Designing a nanobody against a bacterial CoA-binding domain-containing protein

Target sequence: MENLVEDFLKQKRFAVAGSFRNESKYAYKILKTLIKKGYEVFPVNPRMSEVEGKACYKTISDIPYSVDVVNIVTPPLITEGILKECLQKGIKRVWLQPGAESEAAIKFCHDNDIKVIYSMCVMLESLKEERHL

Starting nanobody, numbered sequentially rather than by an antibody scheme: EVKLVESGGGLVQPGGSLRLSCAASGSDEEFVRMGWYRQTPGKQRDLVADILSSGLTSYGDSVKGRFTISRDNTKNTVYLQMNSLKPEDTAVYYCYGVADYDEVYWGQGTQVTVSS

This is the structural model for those sequences.
């Protein structure tokens, strides 16, 4: 798991799929942290057009750029649907935030050779690297 | 208030066909994903098929090649064409929909029974 965390955090292009209704939402906090850390970040939500001055895409499939890592901050059944979009777009790295994972989601990733991190917060792990350096 | 209403279930012989429909009401925005799960007594719901607003489809392994999901471009309505039905397809079929990333909407369910 630690080798996967290092591999994911050294990538450059991140999508964040979740709710951005207000700054208290977990996906919103993750988005702001990744922007501050210097990542290129693509927010994804079916109801919004912009977040933090960035275009917000309706689905993963709508992102017109390559994406290295997808962060998923949704209920597990919605996560399972997003993973199918990830597979079709050729996504190789997925980070399931706490509460987004399921046995089916993890199995889908393994069965399709998608590297998956789960039960760990990307925001906290990115800050650990800064403090340890 | 969002409601999903299924129709088209019933009794059919093995090898027969049925077409399920599900209409959403109470929302003026498009569902980003709609589809069908099925459930037999005492088991969890299993994915049958779903479709994105873009047209991207997904099927459960046991129904690939026999079932076809489709969507009305002008309505929040999804259809499931079920061909070559088997006794193993007997279940309650639930429509589901996603309009935002916070919640999954479910219909009441419609019974499909495949029996001689």
């Amino acid at each position: 798991m630690e080798n996967l965390v290092e591999d994911f955090l050294k990538q450059k292009r991140f999508a964040v799929a979740g709710s951005f209704r207000n700054e208290s939402k977990y996906a919103y906090k993750i988005l702001k942290t990744l922007i501050k850390k210097g990542y290129e970040v693509f927010p994804v939500n079916p109801r919004m057009s912009e977040v933090e001055g960035k275009a917000c895409y309706k689905t993963i499939s709508d992102i017109p750029y390559s994406v290295d890592v997808v962060n998923i901050v949704t209920p597990p059944l919605i996560t399972e649907g997003i993973l199918k979009e990830c597979l079709q777009k050729g996504i190789k790295r997925v980070w399931l935030q706490p509460g987004a994972e399921s046995e089916a989601a993890i199995k889908f990733c393994h069965d399709n050779d998608i590297k998956v991190i789960y039960s760990m917060c990307v925001m906290l792990e990115s800050l650990k690297e800064e403090r340890h350096l | 208030e969002v409601k999903l209403v299924e129709s088209g279930g019933g009794l059919v012989q093995p090898g027969g066909s049925l077409r399920l429909s599900c209409a959403a009401s109470g929302s003026d925005e498009e569902f980003v994903r709609m589809g069908w799960y099925r459930q037999t007594p005492g088991k969890q719901r299993d994915l049958v098929a779903d479709i994105l607003s873009s047209g991207l489809t997904s099927y459960g392994d046991s129904v690939k090649g026999r079932f076809t999901i489709s969507r009305d471009n002008t309505k929040n309505t999804v259809y499931l064409q079920m061909n070559s039905l088997k006794p193993e397809d007997t279940a309650v079929y639930y429509c589901y929909g996603v309009a935002d990333y916070d919640e999954v909407y479910w219909g009441q369910g419609t019974q499909v029974t495949v029996s001689s």

The structures and binding effects described here, however plausible, were computed and not measured.

The first candidate was R33I+E103G. Binder R33 had packed on target G81, hydrogen-bonded to its backbone and formed a salt bridge with E85, while binder E103 grazed I78. Predicted binding deteriorated versus the parent sequence, which was retained. I33 kept only the G81 packing, and G103 skimmed P75 and I78. Losing arginine's polar bonds without compensation may have been costly.

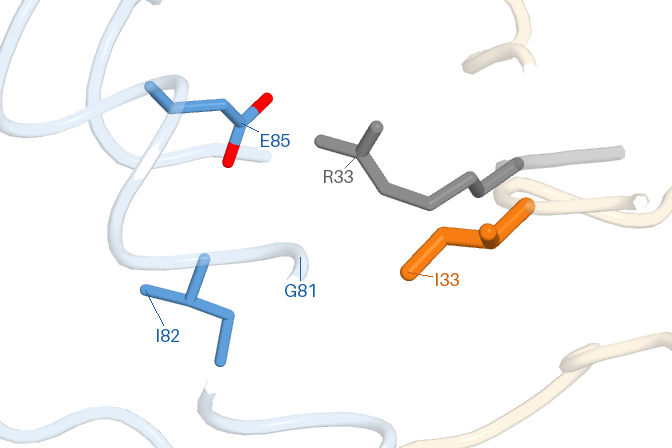
R33I near target G81, I82 and E85, with the old side chain gray, the new one orange and target residues blue. Each close-up shows one of several predicted models, with close polar atoms joined by dashes; only those that persist from model to model count as bonds in the text.

Next came Y96R+Y101R. Binder Y96 had no regular target contact, whereas Y101 nestled among target A17, G18, V44, N45, P46, T74, I78 and I82. The variant was predicted to be far less able to bind and was dropped. It could not be placed reliably on the target. The largely nonpolar pocket around Y101 probably suited a ring better than a buried charge.

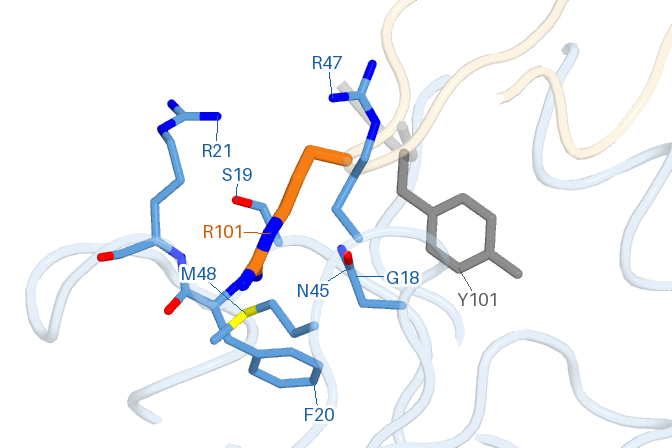
Y101R, overlaid on the earlier pose, with target residues including G18, S19, R21 and N45.

R33I+S58Y paired removal of the binder arginine bonded to target G81 and E85 with replacement of a serine resting on K84. Together they gave a severely compromised predicted affinity, so the parent sequence stood. With no dependable pose, the damage could not be traced to either mutation.

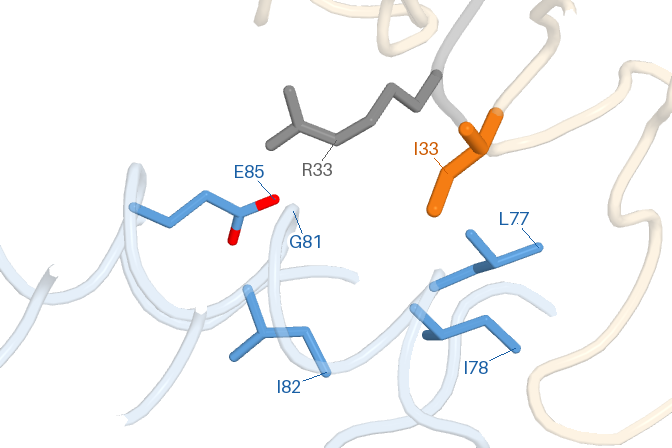
R33I with target L77, I78, G81, I82 and E85.

In V32P+L56R+Y96H, binder V32 had packed on target P46 and L56 on E85 and Q88, while Y96 had no lasting contact. Computed affinity decreased sharply, and the candidate was discarded. Its binding position was uncertain. Proline may have distorted CDR1, the first binding loop, or arginine may have been repelled by target K84.

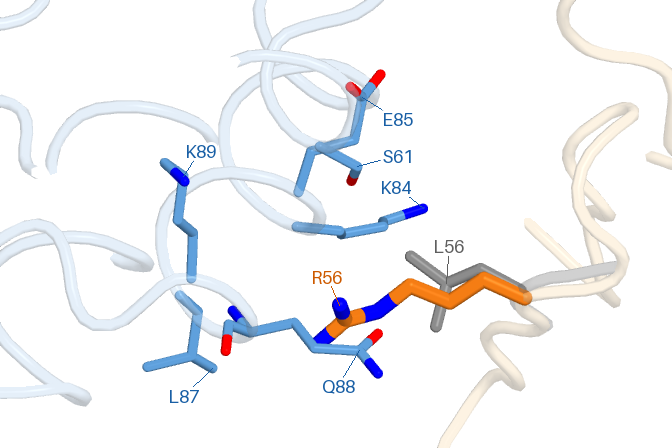
L56R, overlaid on the earlier pose, with target residues including K84, E85, Q88 and K89.

T57I+S58Y+D102E changed binder T57, which had no steady contact, S58, which lay against target K84, and D102, salt-bridged to R21. The variant was expected to surpass the parent sequence in binding, and it became the new parent. I57 stayed clear of the target and Y58 packed on K84. E102 bridged both R21 and K25, and packed on and hydrogen-bonded to S19, although binder D100 lost a hydrogen bond to N45. Glutamate's extra reach plausibly helped, but its share was not isolated.

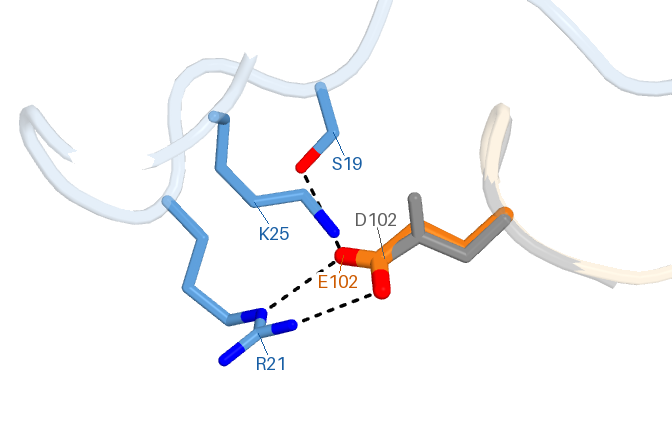
D102E with target S19, R21 and K25.

Before L52N+D100N, binder L52 packed on target E85 and D100 on R47. Predicted binding improved, and both mutations were carried forward. N52 hydrogen-bonded to E85, while N100 only brushed P46, R47 and I78. Binder R33, whose contacts had shifted, left the L77 backbone and regained its bonds to G81 and E85. Better polar pairing around E85 may have accounted for the gain.

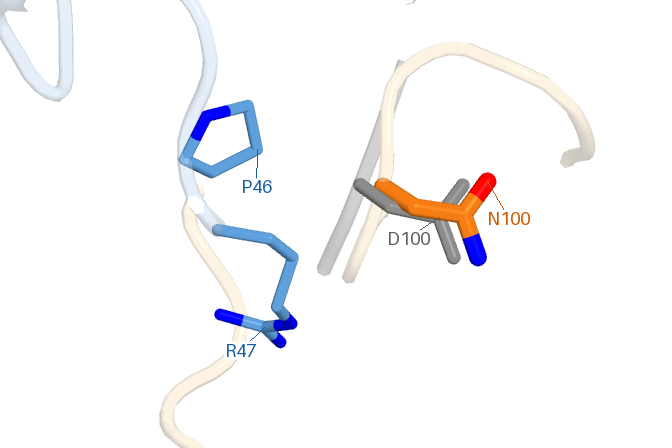
D100N with target P46 and R47.

R33I+N52F replaced both of those binder partners of target E85. R33 had also contacted G81 and sat close to the like-charged K84. The variant was predicted to be better able to bind and took over as the parent sequence. I33 packed on G81, F52 spread across G81, K84 and E85, and binder V32 gained packing on K58 and T59. Nonpolar contact with this helix, plus relief from charge repulsion, apparently outweighed the lost polar bonds. R33I had featured in two unsuccessful candidates, so its value probably depended on companions such as F52.

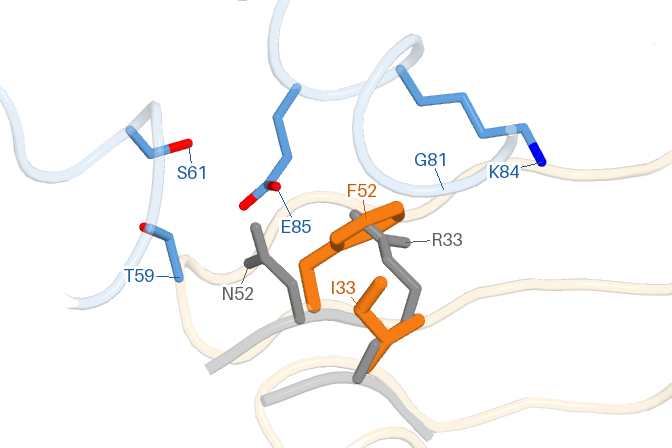
R33I+N52F with target T59, S61, G81, K84 and E85.

Y101F+E102N altered the binder's pocket-filling tyrosine and the glutamate that engaged target S19, R21 and K25. Predicted affinity was compromised, and neither mutation was kept. F101 preserved the pocket contacts, but N102 merely skimmed S19, P75 and I78. Elsewhere, binder E29 gained packing on R47 and V32 lost it on K58. The missing salt bridges were the likelier cause, though tyrosine's hydroxyl may also have mattered.

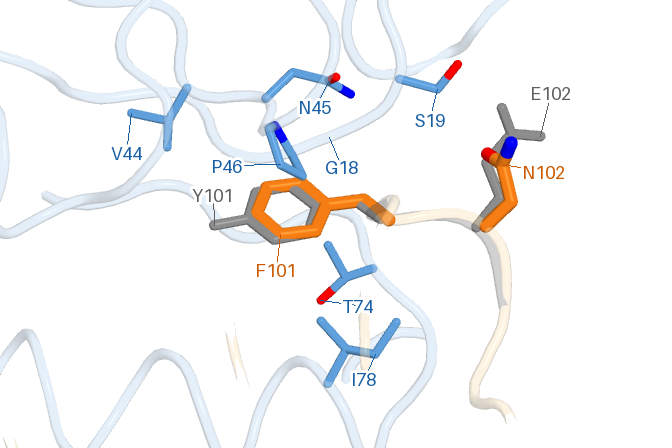
Y101F+E102N with target residues including S19, V44, P46, T74 and I78.

For Y58D+E103W, binder Y58 had been packing on target K84 and F108, and E103 just reached I78. Computed affinity decreased, leaving the parent sequence unchanged. D58 still packed on K84 and added a salt bridge to it but lost F108, while W103 only grazed P75 and I78. An exposed charge pair was perhaps a poor trade for aromatic packing.

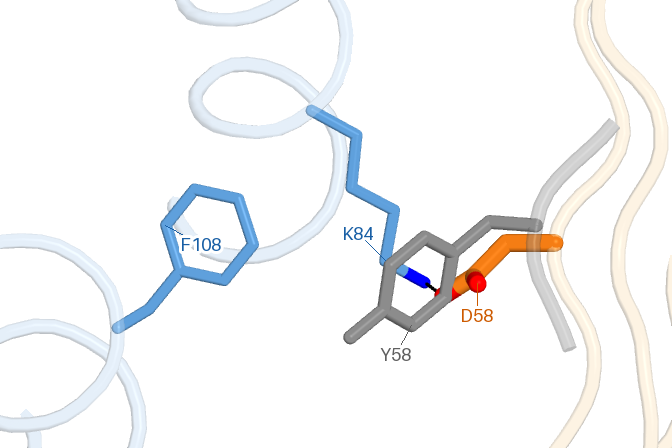
Y58D with target K84 and F108.

D28I+Y58S+E102D changed binder D28, which had no consistent contact, and reverted the residues engaging target K84 and F108 (Y58) and S19, R21 and K25 (E102). The variant was expected to fall far short of the parent sequence and was set aside. No reliable pose emerged. The starting design had found a pose with S58 and D102, so either they suited the newer background poorly or I28 did harm.

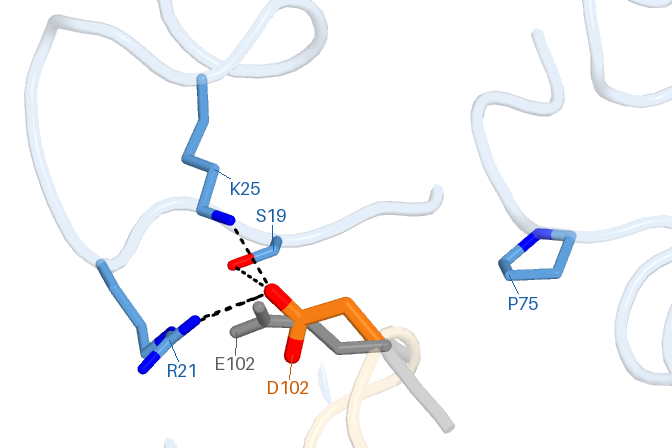
E102D with target S19, R21, K25 and P75.

L56S+Y58R+E102Y also replaced binder Y58 and E102, along with L56, which lay across target K84, E85 and Q88. Predicted binding deteriorated greatly, and the parent sequence stayed. The model could not settle on a binding position. Plausibly, serine offered too little surface, arginine put a positive charge beside K84, and tyrosine could not replace the salt bridges.

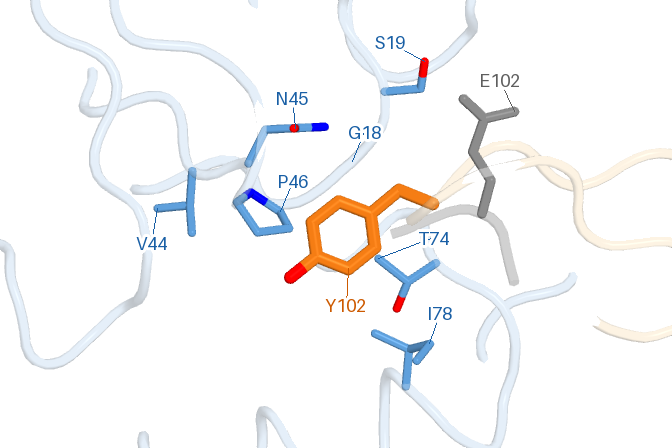
E102Y with target residues including G18, S19, N45, P46 and I78.

Y96R+E103R followed. Binder Y96 by then packed on target L77, while E103 remained at the fringe of I78. The variant was predicted to be less able to bind and was not adopted. The arginines made only glancing contact with L77 and I78, respectively, and binder D50 lost its salt bridge to K84. Positive charges probably suited this nonpolar patch poorly.

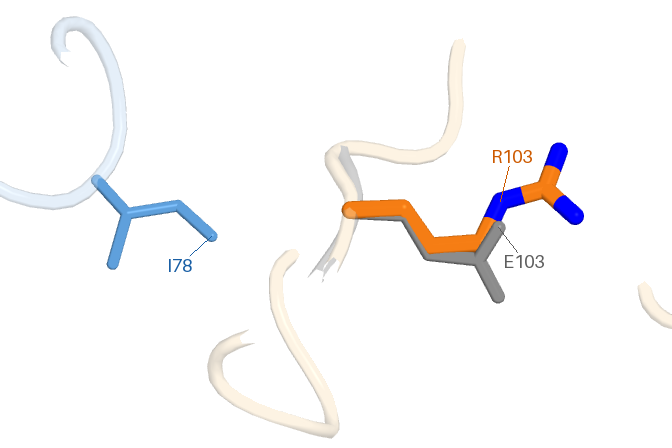
E103R with target I78.

In F52Q+Y101R, binder F52 had covered target G81, K84 and E85, and Y101 had filled its pocket. The pair gave a badly compromised predicted affinity and was rejected. As with the earlier Y101R candidate, no trustworthy pose was found. That again suggested the pocket needed a ring, although both tests included another mutation.

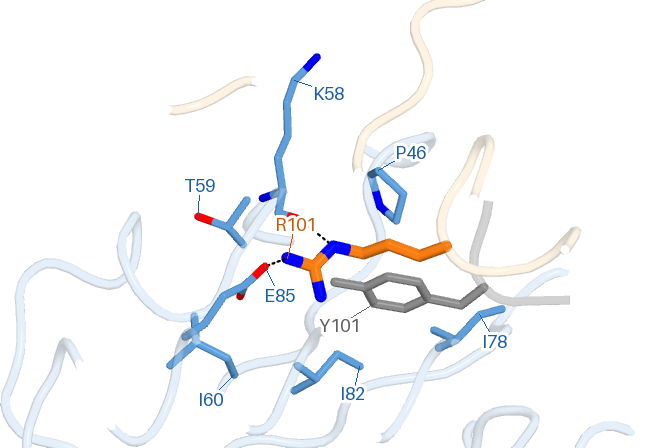
Y101R with target residues including P46, T59, I60, I78 and I82.

I33Y+N100Y replaced binder I33, packed on target G81, and N100, then resting on R47. Computed affinity decreased, so the parent sequence was kept. Both tyrosines maintained that packing, and Y33 added a hydrogen bond to the I78 backbone. The contacts did not explain the decline.

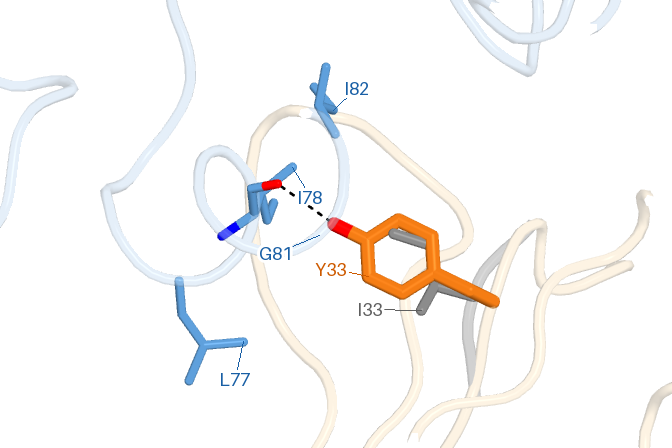
I33Y with target L77, I78, G81 and I82.

In D28W+S54V+E102R, binder D28 had no stable contact, S54 brushed target S61, and E102 held S19, R21 and K25. The variant was expected to bind far more weakly than the parent sequence and was abandoned. W28 found no steady partner and V54 packed on S61. R102 still lay on S19 but brought its positive charge close to R21, so repulsion had probably replaced attraction.

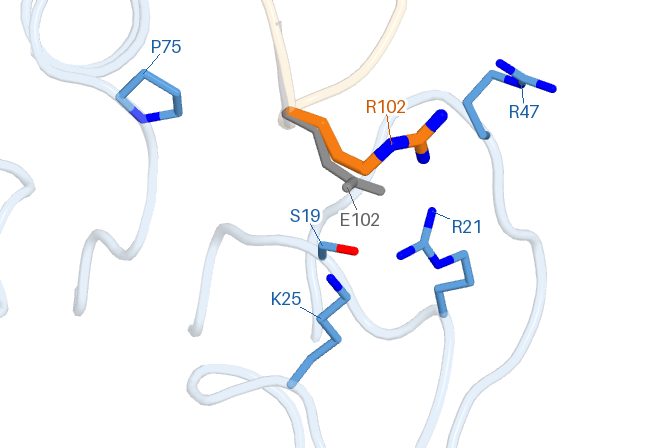
E102R with target S19, R21, K25, R47 and P75.

The best design carried R33I+L52F+T57I+S58Y+D100N+D102E. It had a confidently modelled interface and was predicted to bind far better than the starting nanobody.

Final sequence: EVKLVESGGGLVQPGGSLRLSCAASGSDEEFVIMGWYRQTPGKQRDLVADIFSSGLIYYGDSVKGRFTISRDNTKNTVYLQMNSLKPEDTAVYYCYGVANYEEVYWGQGTQVTVSS

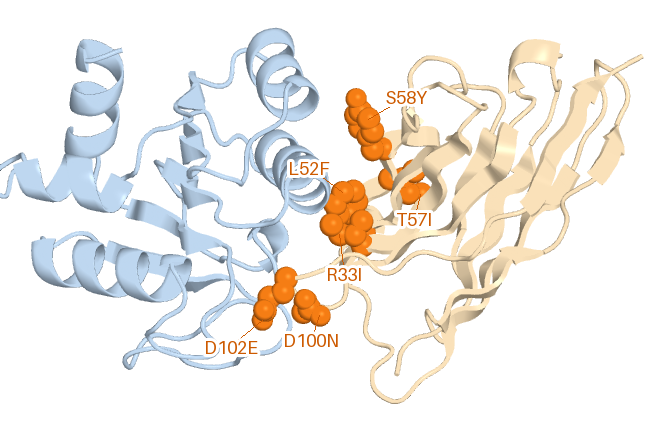
The final complex, with the target pale blue, the binder pale orange and side chains differing from the start as orange spheres.

The predictions favored an aromatic ring at binder position 101, in the pocket lined by target V44, P46, I78 and I82, and glutamate at 102, reaching S19, R21 and K25. Along the target helix bearing G81, K84 and E85, they favored nonpolar or aromatic packing from I33 together with F52, from L56, and from Y58, which also reached F108. Binder Y37, Y96, V98, V104 and W106 covered the hydrophobic L77 and I78, while the acidic E30 and D50 paired with target K58 and K84. Changes to avoid included arginine at binder positions 96, 101 or 102, loss of the charge at 102, and loss of the rings at 52 and 58, though each was tested only alongside other mutations.